Mutating a minibinder against a bacterial DUF3124 protein

The target is a bacterial DUF3124 domain-containing protein, or possibly one domain of it: MRCEKKTILTVFMMILMITGIFPGHGNASSAISLLKGQSVYVPIYSHIYHGNRERPFDLTATLSIRNTDPKQEIILVSADYFDSDGKFLKNYVEKPVKLKNFATIRYIIKSKDKSGGSGAKFIVRWESKEPVNPPLIEAIMISTRSGQGISFISRGQAIKE

The starting design is a 63-residue minibinder: SSIDPEKMKDYTMEEALEVFRERGVTVREEGDSYVTEKNNLTARFPKNLPTGIAGRILALFEQ

Co-folded model of the target and the binder:
Amino acid sequence: MRCEKKTILTVFMMILMITGIFPGHGNASSAISLLKGQSVYVPIYSHIYHGNRERPFDLTATLSIRNTDPKQEIILVSADYFDSDGKFLKNYVEKPVKLKNFATIRYIIKSKDKSGGSGAKFIVRWESKEPVNPPLIEAIMISTRSGQGISFISRGQAIKE
Amino acid sequence: SSIDPEKMKDYTMEEALEVFRERGVTVREEGDSYVTEKNNLTARFPKNLPTGIAGRILALFEQ
């Protein structure tokens, strides 16, 4: 019994370090990288269809771009829409847009627009003069049929071009 | 590895959700809905959804 107290404490400390709950040590994963621009890939799901000849399951998709920075504006440069095969279809940003601190802009892909297919995506490009918190860029897809209660959230993924 | 959504139409919802978990999709309940998530995609659908439609949703996670 005389040595078991130290052994239990040692195992407890090892468990805490493994689980990342050890107070005051080693878990500084919270740093936010400020950036001056990104290219962001956002999957879009405008409909689903599988080869059983059922009607497509139609969705309305909204691309949402939120400037999360409390101080600085960003410039939304482009939002290029591509089909499943990677063919360019349309830039939804006709002219660069200044997006003030905490502002949001949205672009809607109508449910009847099937040009993207099942593997459509946006490439969103933004810039800033100053380092900023990167904007939150995501797509929200909602069923066009009332009462279905089906929705999706697709988060953008930063890429290097 | 594609999923065949037509096969899932004959499943119970419990069986369908187990296929989601086998494919690495997390599943939780929120009220009258299931919330499913993998990577950057989250899908919410009602508990009474036909399982054939759940199979189509699963196919989106496999893209």

The site centres on a target strand running from I150 to R155, flanked by loops that carry Y45, I48, Y49, H50, F57, Q148 and G149. The binder lays its third strand alongside, with N40, T42 and R44 making backbone hydrogen bonds to the target's R155, I153 and S151. Its third helix rests against the target's Y45, I48, F57 and F152. All structures and outcomes here are computed, and none has been confirmed by experiment.

The first variant is A43->D. The binder's A43 sits in the third strand, against target F152. The binder bearing this mutation is predicted to stick far worse than the starting design. No reliable pose emerges, probably because a charged carboxylate is costly to bury against an aromatic ring.

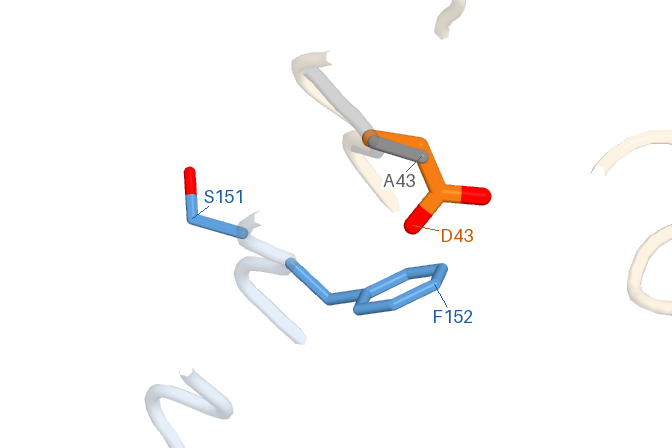
A43->D laid onto the earlier pose near target S151 and F152, with the old side chain gray, the new one orange and target residues blue. These views use one predicted model apiece and draw its polar contacts as dashes; the description keeps to bonds found in a majority of the models.

E6->R reverses a charge in the binder's first helix, where the glutamate touches target N52. Under this variant, the predicted interaction is essentially unaffected. The arginine only grazes target E54, suggesting that charge matters little at this position.

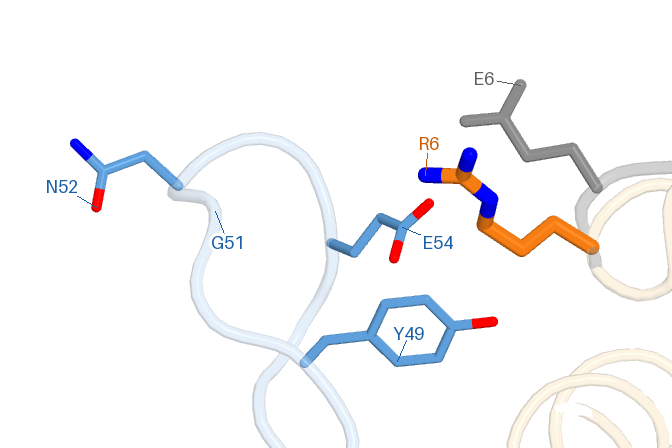
E6->R with target Y49, G51, N52 and E54.

Next come P5->T and I57->N. The first-helix proline has no steady target contact, while I57, in the third helix, leans on target F152. The complex is predicted to bind far less tightly than the starting one, and the binder finds no dependable placement. A polar amide in a greasy contact is the likelier culprit, though the two mutations are not separated.

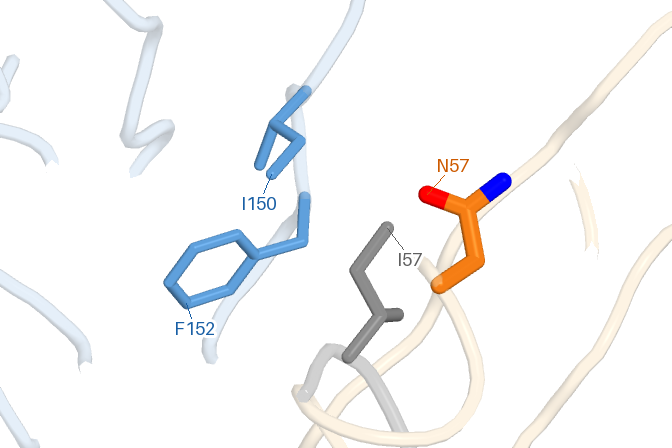
I57->N with target I150 and F152.

R44->H and R56->Q replace two binder arginines. R44 pairs its backbone with target S151, and R56, in the third helix, touches target I48. If both were made, binding would probably be about the same. H44 keeps the backbone bond, while Q56 rests against target Y49 and H50 and hydrogen-bonds to their backbone. New hydrogen bonds need not pay off, since they often just replace bonds to water.

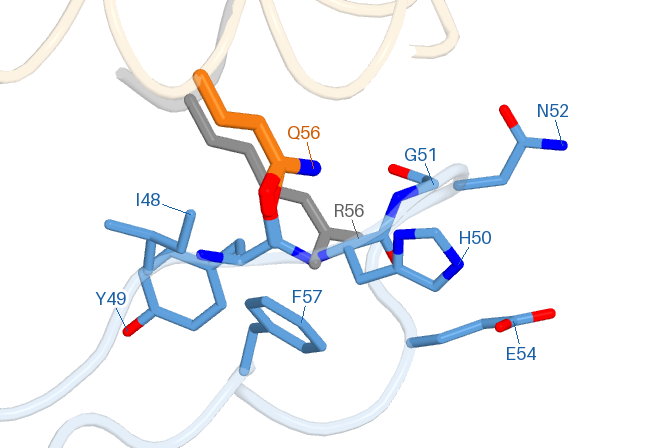
R56->Q with target I48, Y49, H50 and F57.

I3->V and E6->F alter the binder's N-terminal end, where I3 makes no regular contact and E6 meets target N52. This binder is expected to stick about as well as the starting design. Neither new side chain settles on the target, so the added aromatic ring apparently has nothing to cover.

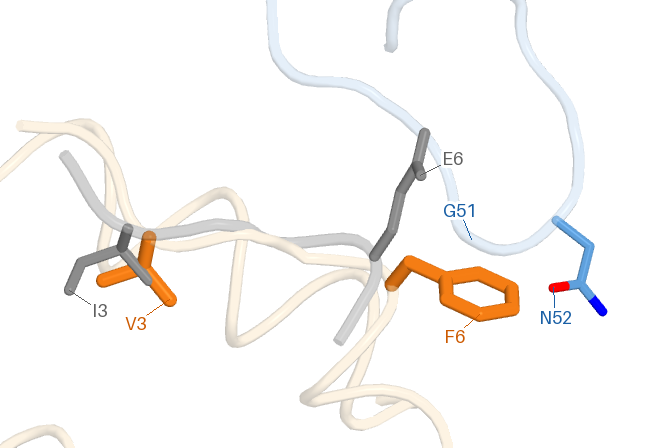
E6->F and I3->V with target G51 and N52.

R56->H changes the third-helix arginine that touches target I48. Under this variant, the predicted interaction is favoured, making it the best design so far. The histidine lies against target Y49. A compact ring may suit this aromatic loop better than a long, flexible, charged chain.

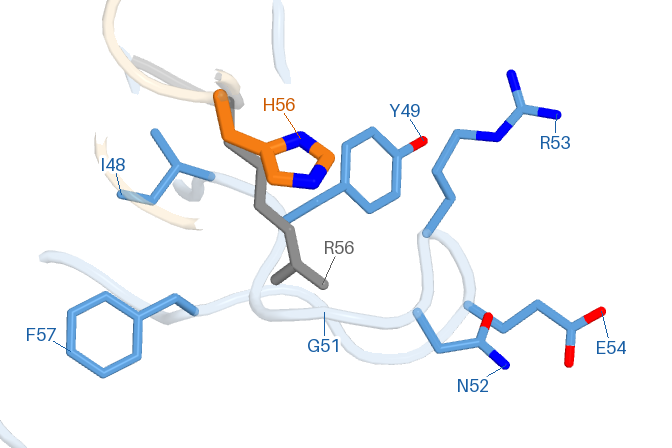
R56->H with target I48, Y49 and F57.

With H56 carried forward, the next variant adds N39->E and P46->I. The binder's loop residue N39 hydrogen-bonds through its backbone to target R155, and P46, in the third strand, touches target Q148. The complex is predicted to bind less tightly than the best design so far. E39 keeps its bond, and I46 adds packing and a backbone bond with target G149, but binder I53 loses target H50. The contacts do not clearly explain the decline, and either mutation could be responsible.

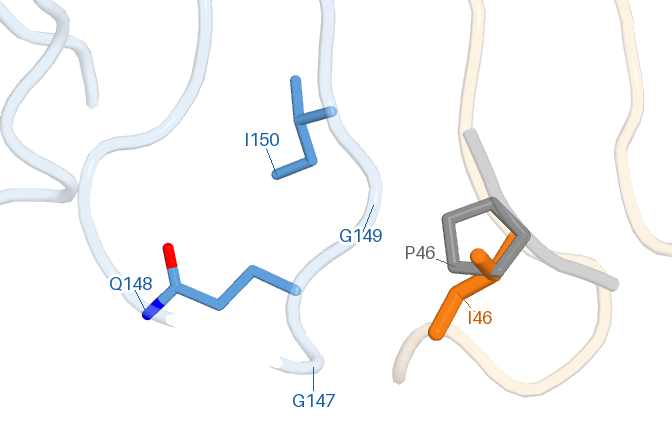
P46->I with target Q148, G149 and I150.

F45->E and I57->L come together. The binder's F45, in the third strand, only brushes target G149 and I150, while I57 sits on target F152. If these mutations were made, binding would probably be severely compromised. There is no convincing pose to inspect. Swapping a large hydrophobic ring for a charge might unsettle the strand, but the leucine could also contribute.

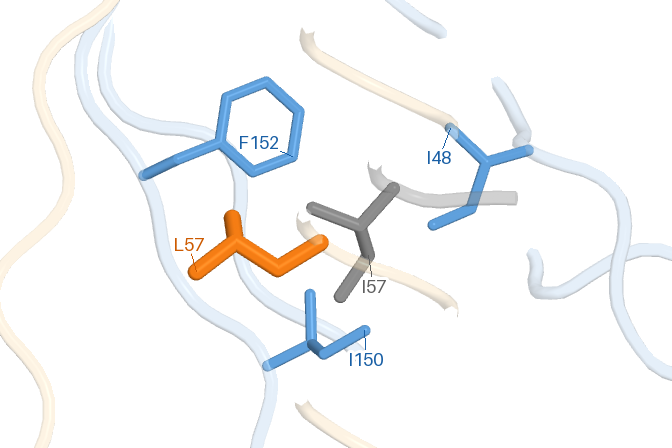
I57->L with target I48, I150 and F152.

A59->Y and L60->I are neighbours in the binder's third helix. A59 has no consistent contact, and L60 touches target Y45, I48 and F152. The binder bearing both is predicted to stick better, and it becomes the best design so far. Y59 spreads over target I48, Y49 and H50 and hydrogen-bonds to the Y49 backbone, while I60 meets target Y45, F57 and F152. Binder H56 gains target P56, and binder I57 gains target F57 and I150, although binder I53 loses target H50. The pair seems to seat the helix across more hydrophobic surface, but the credit cannot be divided.

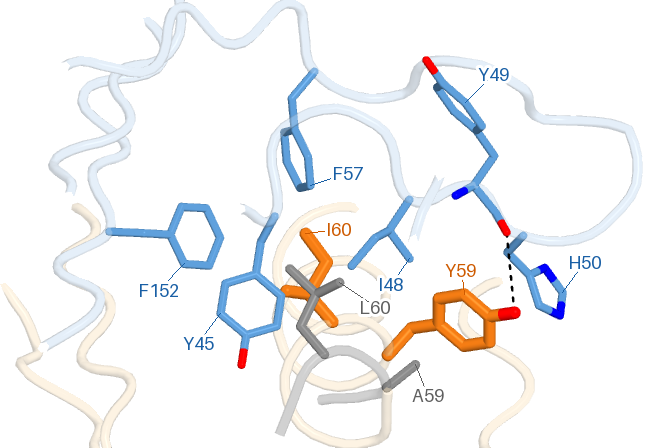
L60->I and A59->Y with target Y45, I48, Y49, H50, F57 and F152.

On this design, which carries H56, Y59 and I60, R44->S shortens the strand residue paired with target S151. Under this variant, the predicted interaction is disfavoured. The backbone bond survives, but binder H56 trades target P56 for H50, and binder I57 loses target F57. Histidine was tolerated at position 44 alongside R56->Q, so the problem may be serine's small size more than the lost charge.

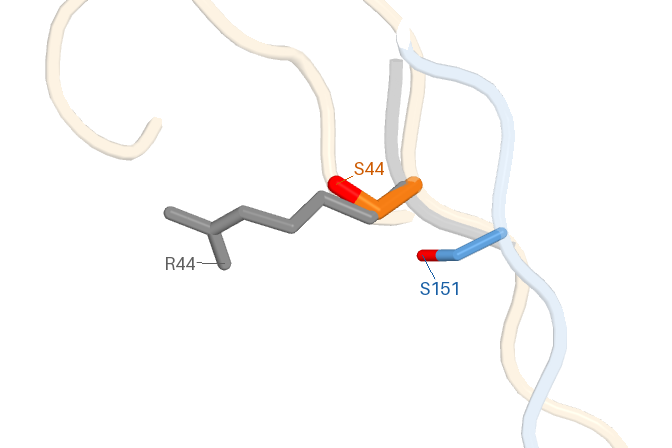
R44->S with target S151.

L41->E and F45->I both fall in the binder's third strand. L41 nestles among target Y45, F152 and S154, whereas F45 skims target G149 and I150. The complex is predicted to bind far less tightly than the best design so far, and its arrangement becomes uncertain. Glutamate is a poor chemical match for two aromatic neighbours, though losing F45 may matter too.

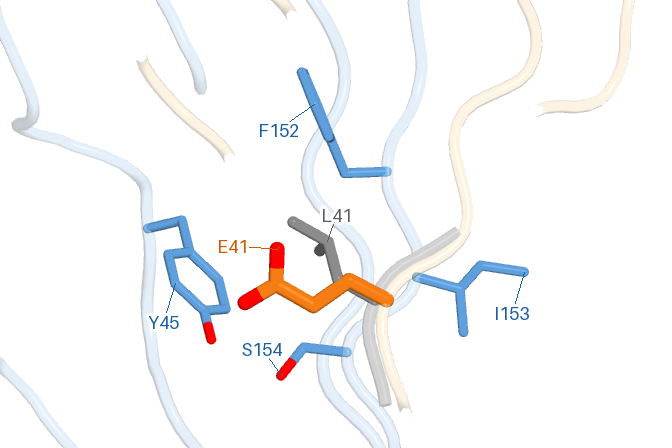
L41->E laid onto the earlier pose, with target Y45, F152 and S154.

F45->L and Y59->N remove two binder rings, one at the fringe of target G149 and I150, the other covering target I48, Y49 and H50. If both were made, binding would probably be much weaker. Neither replacement holds a contact, and binder P46, H56 and I57 lose target Q148, P56 and F57, respectively. Asparagine looks too short to do the tyrosine's job, but its effect is entangled with that of the leucine.

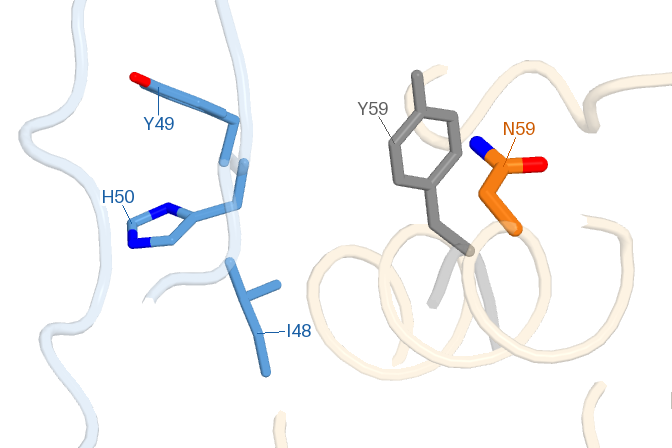
Y59->N with target I48, Y49 and H50.

I57->L now appears alone, at a binder position that touches target F57, I150 and F152. The binder bearing it is predicted to stick far worse than the best design so far. Leucine keeps target I150 and F152 but loses F57. The two side chains are equally large and similarly greasy, so shape is the likely issue: isoleucine branches closer to the backbone and may fill this space more exactly.

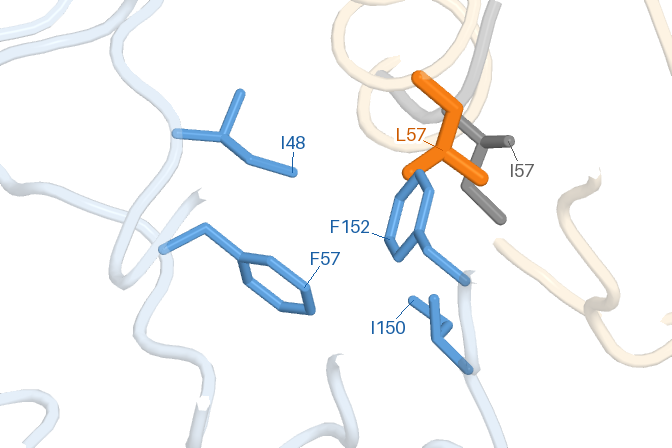
I57->L with target I48, F57, I150 and F152.

F45->V singles out the strand phenylalanine that brushes target G149 and I150. Under this variant, the predicted interaction is strongly disfavoured. Valine makes no lasting contact, and the changes spread: binder P46 loses target Q148, binder Y59 loses target Y49, and binder H56 moves from target P56 to H50. Such distant effects suggest that F45 supports the binder's own shape, holding strand and helix in position.

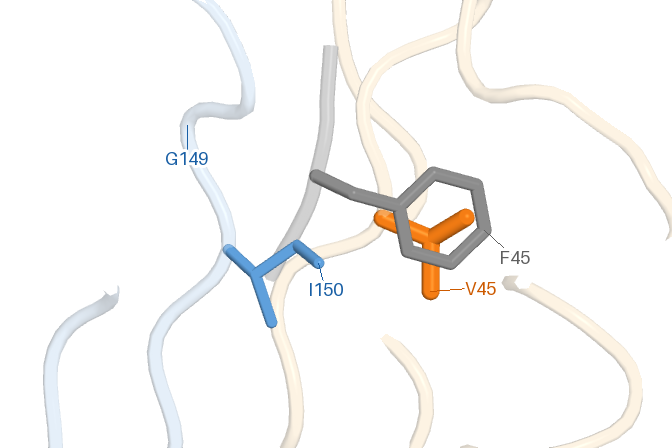
F45->V with target G149 and I150.

P46->A and L49->P alter the binder's third strand and the loop after it. P46 rests on target Q148 and G149, and L49 on target I150. The complex is predicted to bind much less tightly than the best design so far, with no trustworthy pose. Removing one proline and adding another could reshape this stretch of backbone, besides giving up the leucine's hydrophobic contact.

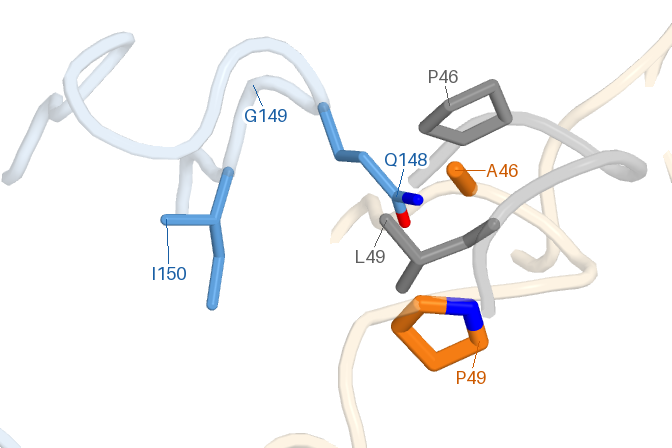
P46->A and L49->P with target Q148, G149 and I150.

T42->W and Y59->L act on the binder's strand and helix. T42 pairs its backbone with target I153, and Y59 covers target I48, Y49 and H50. If these were made, binding would probably be badly compromised. The binder has no well-defined position. Tryptophan might crowd the paired strands, and leucine lacks the tyrosine's reach and hydroxyl, so either could be at fault.

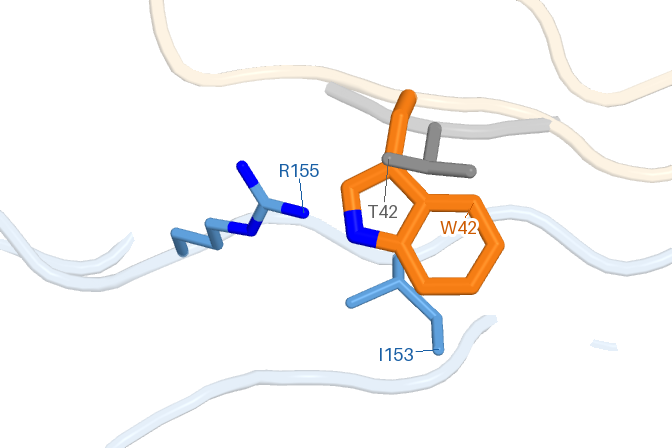
T42->W with target I153 and R155.

E37->Y is paired with P46->A. E37, in the binder's second strand, forms a salt bridge with target R155, and P46 touches target Q148 and G149. This binder is expected to stick far worse than the best design so far. The pose shifts, Y37 finds no stable partner, and A46 makes a backbone bond with target G149. Among other changes, binder N39 loses target R155 and binder L41 loses target Y45. The missing salt bridge may loosen one end of the strand pairing, though the proline's removal could matter as much.

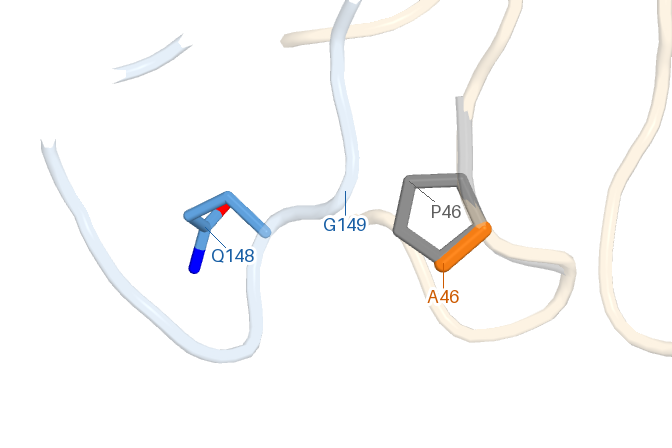
P46->A with target Q148 and G149, the old binder laid onto the new pose.

F45->M puts a flexible hydrophobic chain in place of the binder ring that skims target G149 and I150. Under this variant, the predicted interaction is heavily disfavoured. Methionine has no steady contact, and binder H56, I57 and Y59 lose target P56, F57 and Y49, respectively. As with valine, hydrophobicity alone seems insufficient, and the ring's bulk and rigidity may be what braces the helix.

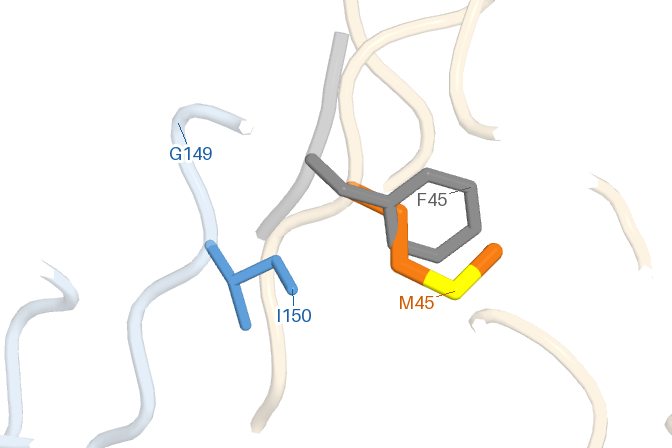
F45->M with target G149 and I150.

P5->I and N39->R lie in the binder's first helix and the loop before its third strand. In the best design so far, P5 touches target H50, and the N39 backbone hydrogen-bonds to target R155. The complex is predicted to bind more tightly, so both mutations are kept. I5 and R39 make the same contacts as their predecessors, which leaves the gain unexplained and attributable to neither alone.

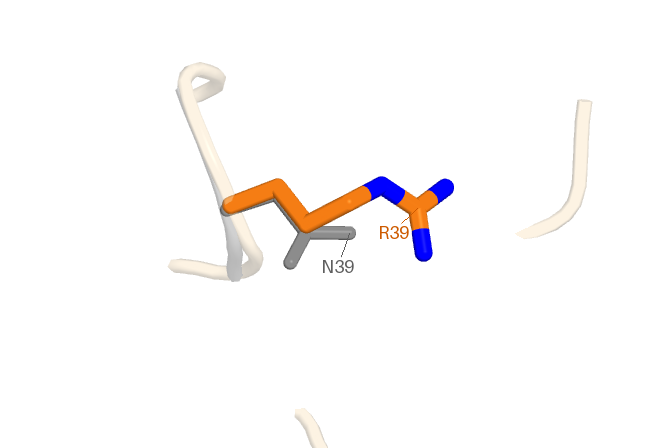
N39->R, with no target residue close enough to be drawn.

The best design overall carries P5->I, N39->R, R56->H, A59->Y and L60->I. Its modelled interface is confident, and it is predicted to bind far better than the starting design: SSIDIEKMKDYTMEEALEVFRERGVTVREEGDSYVTEKRNLTARFPKNLPTGIAGHILYIFEQ

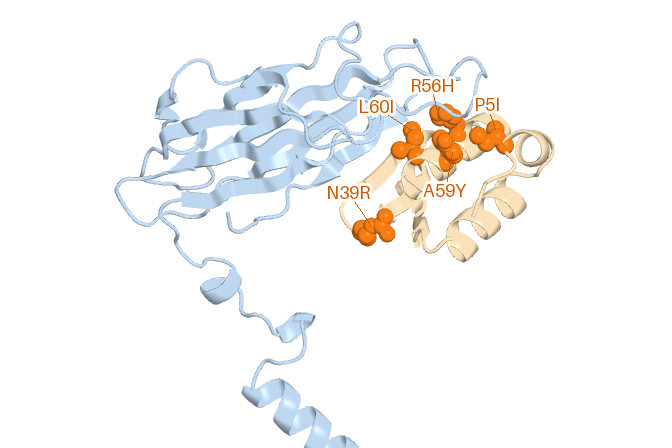
The final complex, with the target pale blue, the binder pale orange and the side chains that differ from the start as orange spheres.

For this target, the predictions favour a paired strand backed by close hydrophobic packing. Binder positions 40, 42 and 44 supply backbone bonds to target R155, I153 and S151, and E37 adds a salt bridge to R155. Between those bonds, binder L41 and A43 present uncharged side chains to target F152, while P46 and L49 cover target Q148 to I150. On the binder's helix, the predictions favour histidine at 56, isoleucine at 57, and the combination of tyrosine at 59 with isoleucine at 60, together covering target F57, F152 and the Y45 to H50 loop.

The predictions also favour keeping binder F45, despite its slight contact with the target. They argue against aspartate at 43, serine at 44 and even leucine at 57. On the weaker evidence of paired mutations, they also discourage a charge at 41, bulk at 42, moving the proline from 46 or shrinking Y59. Binder position 6 appears tolerant, with little to gain from the changes tried there.